# Mutating a minibinder against a bacterial N-acetyltransferase domain

The target is a bacterial N-acetyltransferase domain-containing protein, possibly just one domain of it. The binding site comprises its N-terminal strand, the adjoining loop and strand, and a nearby helix.

Target sequence: MTFWTAWDGDALLGCGALKSLGADHGEIKSMRTARAHLRKGVPQAVLTVLLNEAERRGYARINLETGSSPAFLPAHALYARNGFARCGPFGDYLPNAFSVFMSKALPVRPAW

Starting 88-residue minibinder: MSEEELVEELAKRIKGLGIEALKASGDYITFKLTVVFDNGEEEEYEVPIPKSEMKFSKIGKIEIAEVDTHELLLSLLKKLLSVDFVPQ

Predicted structure:
């Protein structure tokens, strides 16, 4: 698993993680923005770096699980405008009322 | 036994791993690791990672540091071995 942290000087702004689910499949985890630093473009910045790394690894697909409550509507919107669409459970996840699953196809890079 | 083999052996003992960034200070970023071992014990560790061992990206004013679980576990291993090396 690879972990990213976002900073402004010594101030922690947020984080995100990318976990391998196989040779060409990844999962986004631990996406968080510090409450004191909302509306500074932090989730988009972390997601951009994370997606670039997933493309560099040659992943064909990226999935995530997020919350279903209204508090997660901004996260759903972030993922949707970055090309994620709702999907069924993936990996070892089971369907449940508290989770939304999303998926994005990535451009395949040449093997090297 | 290589460092990579020792890290893999440590990883086999871990059933759960929580990761939090705590602070950036000088040449280091310090992480809190919450480790659940295969025997059910839960322990917390603070591990420093040298910034020189991280990949950095910058988007506007936001600096983004990258670290792998391998590097976190290696730092944990070094911390644990350092404690074990000072018998009196």
């Amino acid at each position: 698993m690879t972990f990213w942290t976002a900073w402004d000087g010594d101030a922690l702004l947020g984080c995100g993680a990318l976990k391998s689910l196989g040779a060409d499949h990844g999962e986004i985890k631990s996406m968080r923005t510090a409450r004191a630093h909302l509306r500074k473009g932090v989730p988009q910045a972390v997601l951009t770096v994370l997606l670039n790394e997933a493309e560099r690894r040659g992943y064909a697909r990226i999935n995530l699980e997020t919350g279903s409550s209204p508090a997660f509507l901004p996260a759903h919107a972030l993922y949707a405008r970055n090309g994620f669409a709702r999907c069924g459970p993936f990996g070892d996840y089971l369907p449940n009322a508290f989770s939304v699953f999303m998926s994005k196809a990535l451009p395949v890079r040449p093997a090297w | 036994m290589s460092e990579e083999e020792l890290v893999e052996e440590l990883a086999k003992r871990i059933k759960g791993l929580g990761i939090e960034a705590l602070k950036a200070s000088g040449d280091y970023i310090t992480f809190k690791l919450t480790v659940v071992f295969d025997n059910g014990e839960e322990e917390e560790y603070e591990v420093p990672i040298p910034k020189s061992e991280m990949k950095f990206s910058k988007i506007g004013k936001i600096e983004i540091a990258e670290v792998d679980t391998h590097e976190l576990l290696l730092s944990l291993l070094k911390k644990l071995l350092s404690v074990d090396f000072v018998p009196q």

Initially, the binder's fifth strand pairs with the target's first through backbone hydrogen bonds. Binder side chains meet target F3, T5 and W7 on one face of that strand, and W4, A6 and the helix around A45 on the other.

Nothing is measured in a lab: the structures are computed, and each effect is called from a model's assessment of the interface. Every mutation is in the binder, and each round is compared with the parent sequence, the best design so far.

## Round 1: H70R

What does arginine in place of this second-helix histidine do?

Result: Predicted affinity is essentially unchanged, and the parent sequence stays. Neither side chain makes steady contact with the target, which probably explains the indifference.

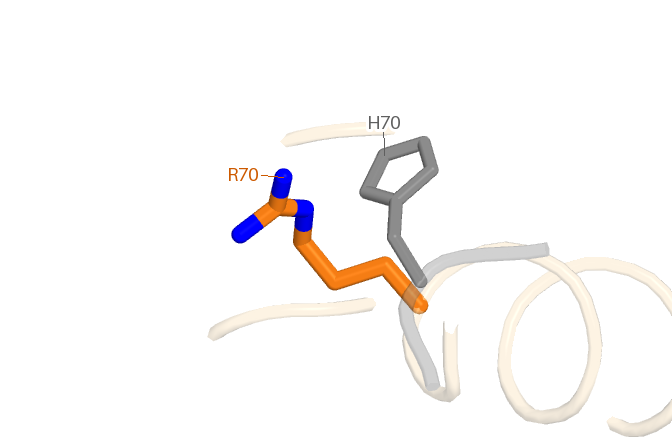
H70R, with no target residue close enough to draw; close-ups show old side chains in gray, new ones in orange and target residues in blue. Here and below, any dashes link polar atoms that lie close in one sampled model; some don't hold up in repeat predictions, and the text doesn't count them.

## Round 2: A24V+I59D

How does the binder respond to valine in its first strand and aspartate in its fourth?

Result: Predicted affinity decreases sharply, so both are dropped. Binder V24 retains target W7 and reaches D10, but binder A21 loses W7. Binder D59 keeps only A45 of isoleucine's two target partners, A45 and T48. A charge may suit that largely nonpolar helix surface poorly, though either mutation could be responsible.

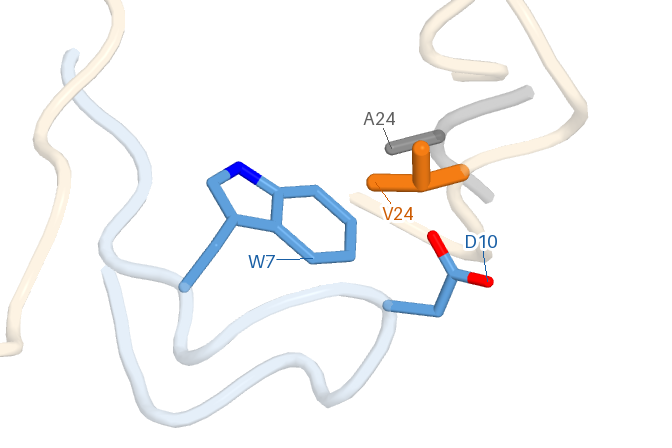
A24V beside target W7 and D10.

## Round 3: A24N

What happens with asparagine at this first-strand position?

Result: Predicted affinity increases, and A24N enters the parent sequence. Binder N24 still rests against target W7 and adds a hydrogen bond to the backbone of target G9. A compact amide plausibly suits this meeting of aromatic ring and polar loop.

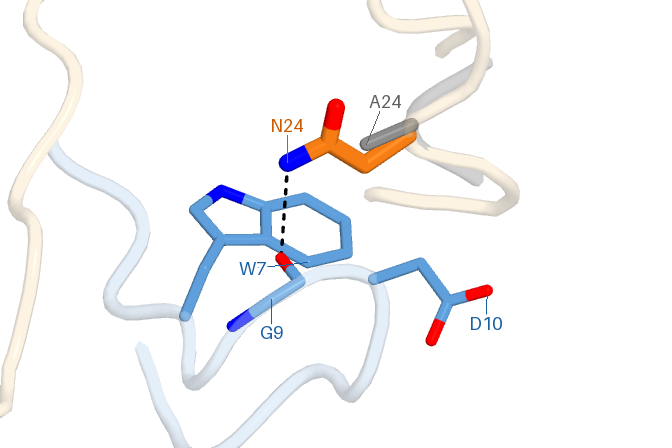
A24N with target W7, G9 and D10.

## Round 4: I29Q

What follows when a second-strand isoleucine becomes glutamine?

Result: There is a large decrease in predicted affinity, and I29 stays. Binder I29 lies against target W7, whereas the variant cannot be placed reliably on the target. The tryptophan ring likely prefers a hydrophobic neighbor here to a flexible, polar one.

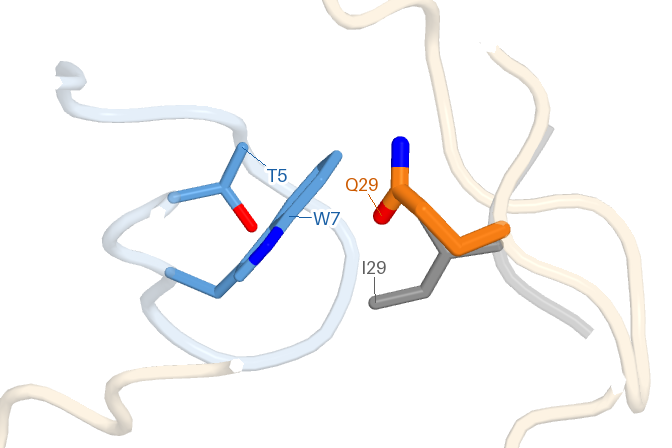
I29Q near target T5 and W7.

## Round 5: I59A+I62S+A65H+D68R

How do four mutations in and around the pairing strand fare?

Result: Predicted affinity decreases steeply, and none is kept. Binder A59 only grazes target A45. Binder I62 covered target A6, L13 and V42, while serine merely brushes W7 and L13. Binder H65 preserves the backbone bond to target T5, but R68 approaches target R56 and R57. Lost packing and charge repulsion may both contribute.

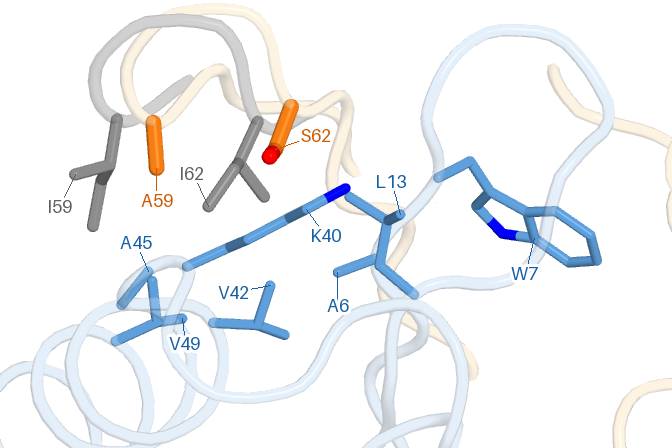
I62S and I59A with target A6, W7, L13, K40, V42, A45 and V49.

## Round 6: N24V

What does valine alone do at position 24?

Result: A large decrease in predicted affinity leaves N24 in place. Asparagine touches target W7 and bonds to the G9 backbone; with valine, the model finds no dependable binding arrangement. Valine's side chain cannot hydrogen-bond, and its branching may fit poorly, which could also bear on round 2.

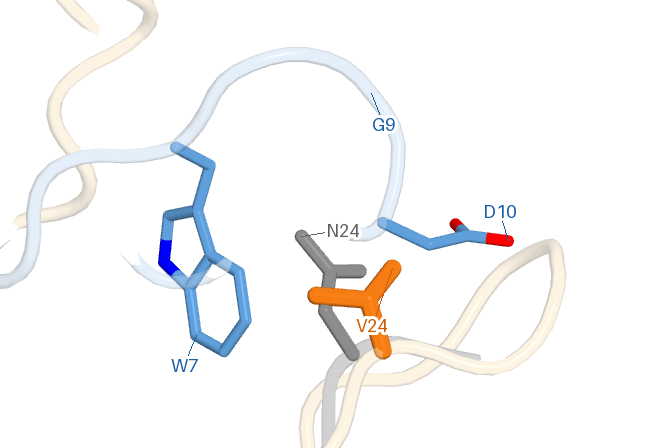
N24V beside target W7, G9 and D10.

## Round 7: K23V+I59M+I64L+A65N

What comes of these four mutations across three strands?

Result: Predicted affinity decreases, and the parent sequence stands. Binder L64 gains target V46 and keeps A6 and V49, but loses isoleucine's contacts with W4 and A45. Binder V23, M59 and N65 keep their predecessors' contacts, while A21 loses target T5. The altered fit at 64 is a plausible but unproven cause.

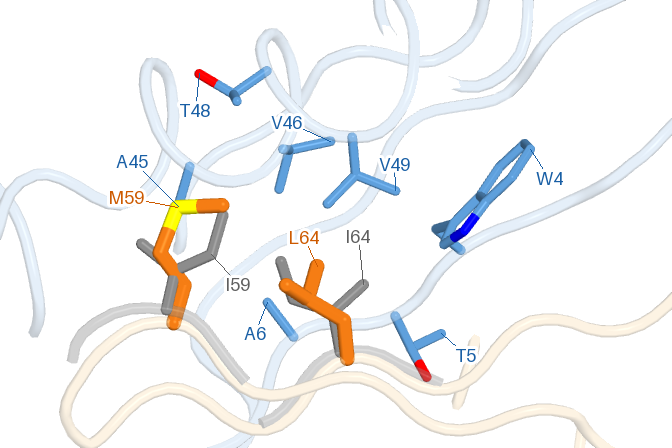
I64L and I59M with target W4, T5, A6, A45, V46, T48 and V49.

## Round 8: E63F+A65E

What is the effect of phenylalanine and glutamate in the pairing strand?

Result: Predicted affinity decreases greatly, so neither is retained. Binder E63 and A65 form backbone hydrogen bonds with target W7 and T5, but the variant's placement is uncertain. Both new residues could in principle make those bonds, so the contacts leave the loss unexplained.

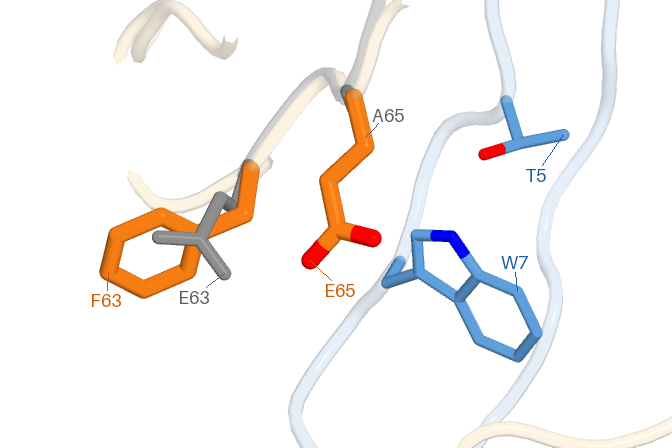
A65E and E63F near target T5 and W7.

## Round 9: A21E+I59W+E63T+I64N

How does this mixture of polar and aromatic replacements perform?

Result: The decrease in predicted affinity is large, and all four are discarded. No trustworthy complex emerges. In the parent sequence, binder A21 sits against target T5, W7 and L12, and I64 against W4, A6, A45 and V49. Polar groups may be costly in these mostly nonpolar settings, and binder W59 may crowd the target helix.

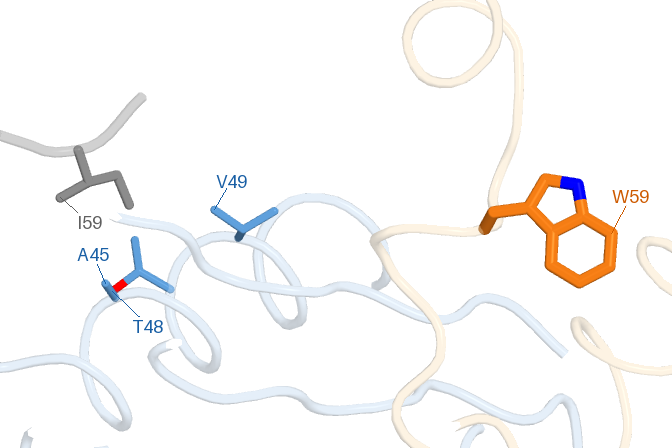
I59W laid onto the parent sequence's pose, with target A45, T48 and V49.

## Round 10: I64F+T69L

What happens with phenylalanine in the pairing strand and leucine at the start of the second helix?

Result: Predicted affinity increases, and both join the parent sequence. Binder F64 keeps target W4, A6, A45 and V49 and adds V46. Binder L69 gives up threonine's side-chain hydrogen bond to target M1, retaining the backbone bond and packing. The ring may better fill the space between target strand and helix, although the two mutations cannot be credited separately.

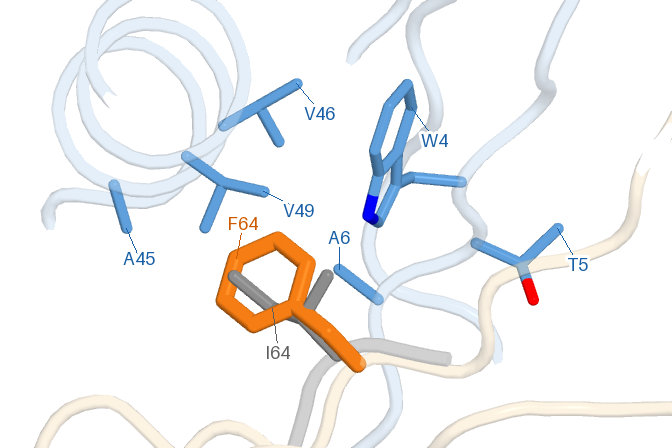
I64F among target W4, T5, A6, A45, V46 and V49.

## Round 11: I19V+E63T+D68T+E71V

What follows from shortening an isoleucine and replacing three acidic residues?

Result: Predicted affinity increases, and all four are carried forward. Their own contacts hardly change: binder V19 meets target F3, T63 bonds to the W7 backbone, T68 skims M1 and T2, and V71 has no steady partner. Elsewhere, binder L69 and L72 gain target F3 as F31 loses it, and N24 gains target D10. This repacking may help, but no single mutation can claim the gain.

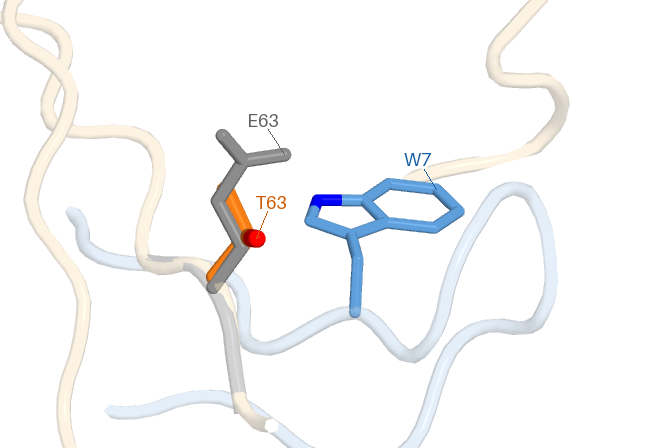
E63T beside target W7.

## Round 12: N24G+I29L+I62F+F64V

How does redistributing bulk across the interface work out?

Result: Predicted affinity decreases sharply, and the set is dropped. Binder G24 scarcely reaches target W7 and D10, though L29 retains W7. Binder F62 loses target A6 while gaining G41, V42 and A45, and V64 holds only W4 and V49. The new helix contacts apparently cannot offset the thinner packing elsewhere.

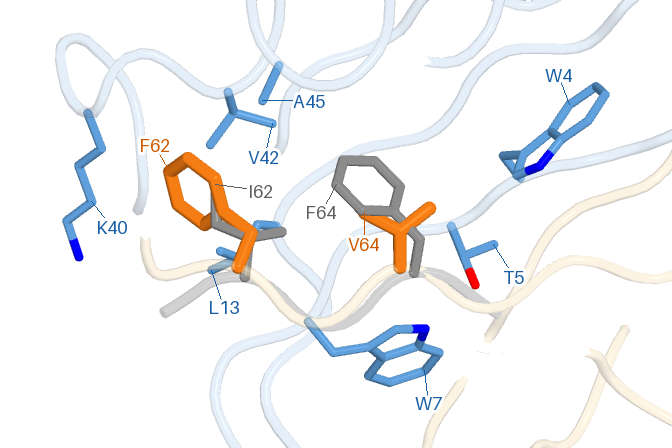
I62F and F64V with target W4, T5, W7, L13, K40, V42 and A45.

## Round 13: N24H

What does histidine do beside the target's loop?

Result: Predicted affinity decreases, so asparagine remains. Binder N24 now lies against target W7 and D10, with no steady bond to G9. Histidine keeps both contacts and adds a hydrogen bond to D10, so the contacts do not explain the decrease.

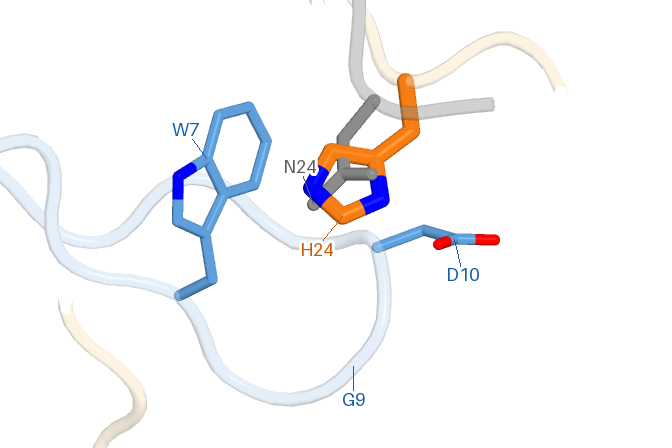
N24H with target W7, G9 and D10.

## Round 14: N24K+F31I

How do lysine in the first strand and isoleucine in the second fare?

Result: Predicted affinity shows a large decrease, and neither is kept. Binder K24 touches target W7 and bonds to the G9 backbone but loses D10, while I31 lacks phenylalanine's faint contact with target T5. Binder I59 and L69 also lose target V49 and F3, respectively. A bond to G9 therefore seems insufficient to secure a good fit.

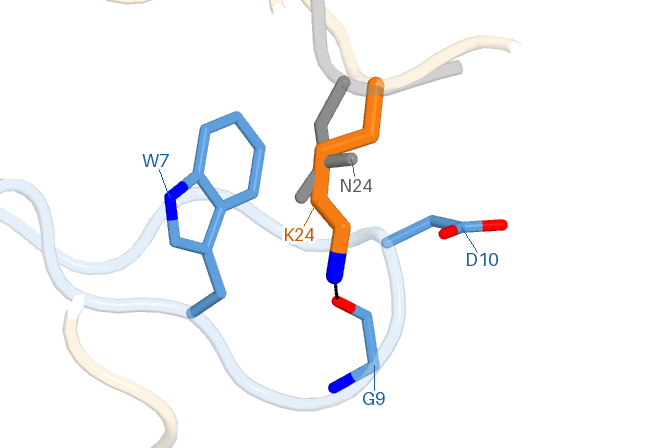
N24K near target W7, G9 and D10.

## Round 15: G18R+I49V

What is the effect of these mutations in the binder's first and third strands?

Result: Predicted affinity holds about level, and the parent sequence is retained. Neither binder position steadily touches the target before or after, so even the added charge appears to matter little.

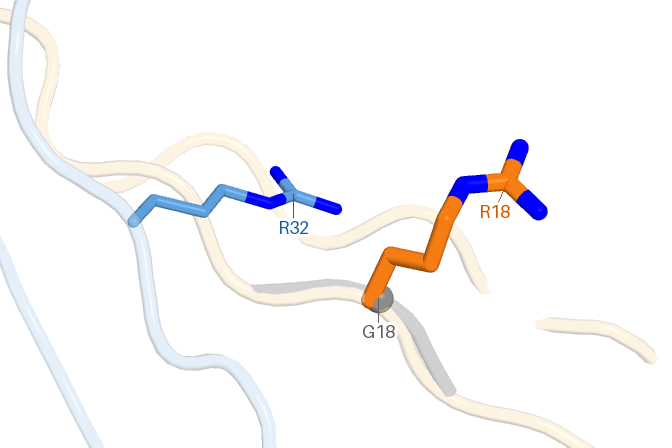
G18R with target R32.

## Round 16: I59A+I62L+A65V+V67S

What happens when these four aliphatic residues in the fourth and fifth strands change?

Result: Predicted affinity decreases steeply, so all are discarded. In the parent sequence, binder I59 meets target V49, I62 covers A6 and L13, and A65 and V67 pair with the T5 and F3 backbone. The variant has no reliable placement. Reduced packing or a less stable strand could be responsible.

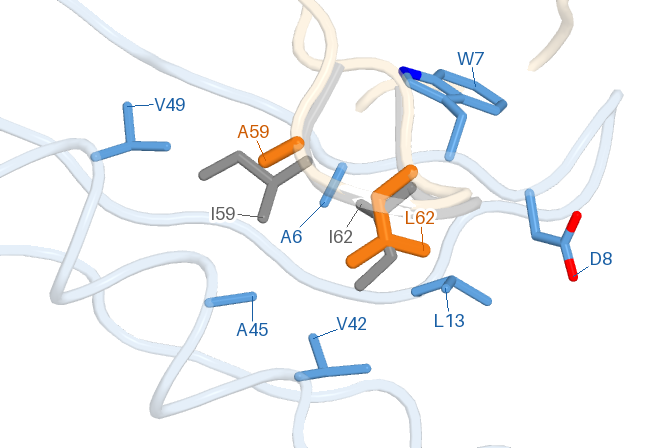
I62L and I59A with target A6, W7, D8, L13, V42, A45 and V49.

## Round 17: F64S

What does serine do in the middle of the pairing strand?

Result: Predicted affinity decreases greatly, and F64 stays. Binder F64 spans target W4, A6, A45, V46 and V49, whereas serine only brushes W4, T5 and V49. This lone mutation suggests that the pocket needs a substantial hydrophobic occupant.

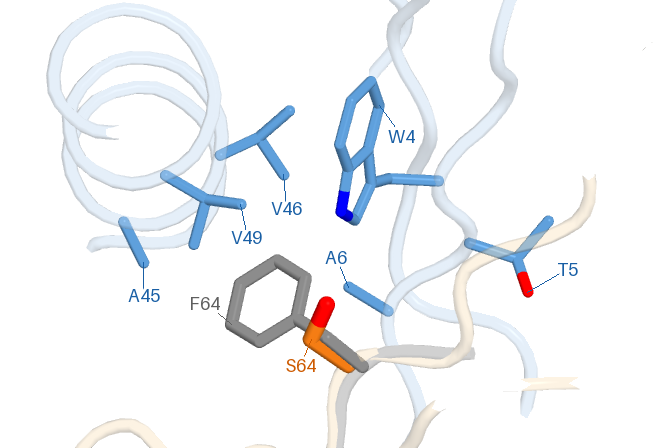
F64S among target W4, T5, A6, A45, V46 and V49.

## Round 18: E4S+V83E

How does moving a glutamate from the binder's first helix to its second play out?

Result: Predicted affinity barely moves, and the parent sequence is unchanged. Neither position has a steady target partner in either form. Binder N24 loses target D10 without evident cost.

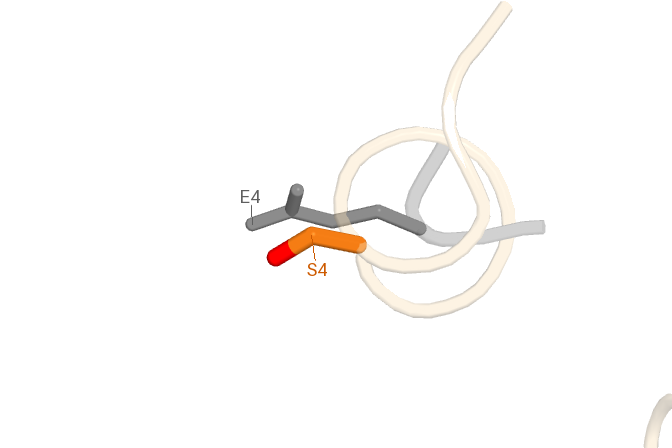
E4S, with no target residue close enough to draw.

## What the predictions favor

The best design comes from round 11 and carries I19V+A24N+E63T+I64F+D68T+T69L+E71V. Its predicted affinity is far above the starting design's, and its interface is modelled with confidence.

Final sequence: MSEEELVEELAKRIKGLGVEALKNSGDYITFKLTVVFDNGEEEEYEVPIPKSEMKFSKIGKITFAEVTLHVLLLSLLKKLLSVDFVPQ

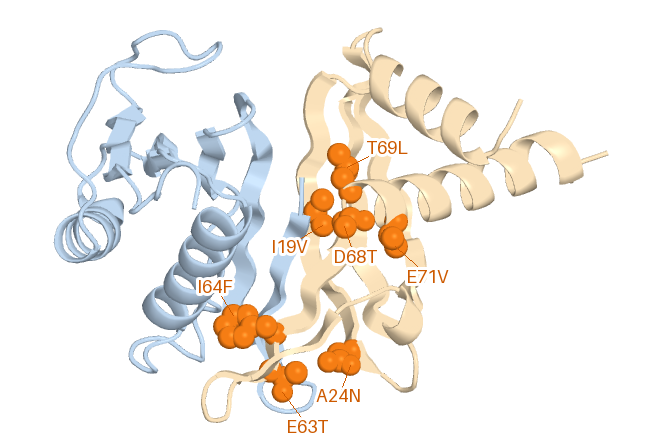
The whole final complex, with the target pale blue, the binder pale orange and side chains that differ from the start as orange spheres.

The predictions favor a paired strand flanked by hydrophobic packing. The backbones of binder T63, A65, V67 and L69 bond to target W7, T5, F3 and M1. On one face, binder F64 fills the pocket formed by target W4, A6, A45, V46 and V49, supported by isoleucines at 59 and 62. On the other, binder A21 and I29 give target W7 nonpolar neighbors, while V19, L69 and L72 surround target F3. At binder position 24, beside the target's loop, asparagine does best of the residues tried.

The clearest things to avoid are serine at binder position 64, glutamine at 29, and valine or histidine at 24. Combinations that shrink or add charge to 59, shrink 62, or replace A65 also lower predicted affinity, though their individual effects are unresolved. Changes confined to positions without target contact make little predicted difference.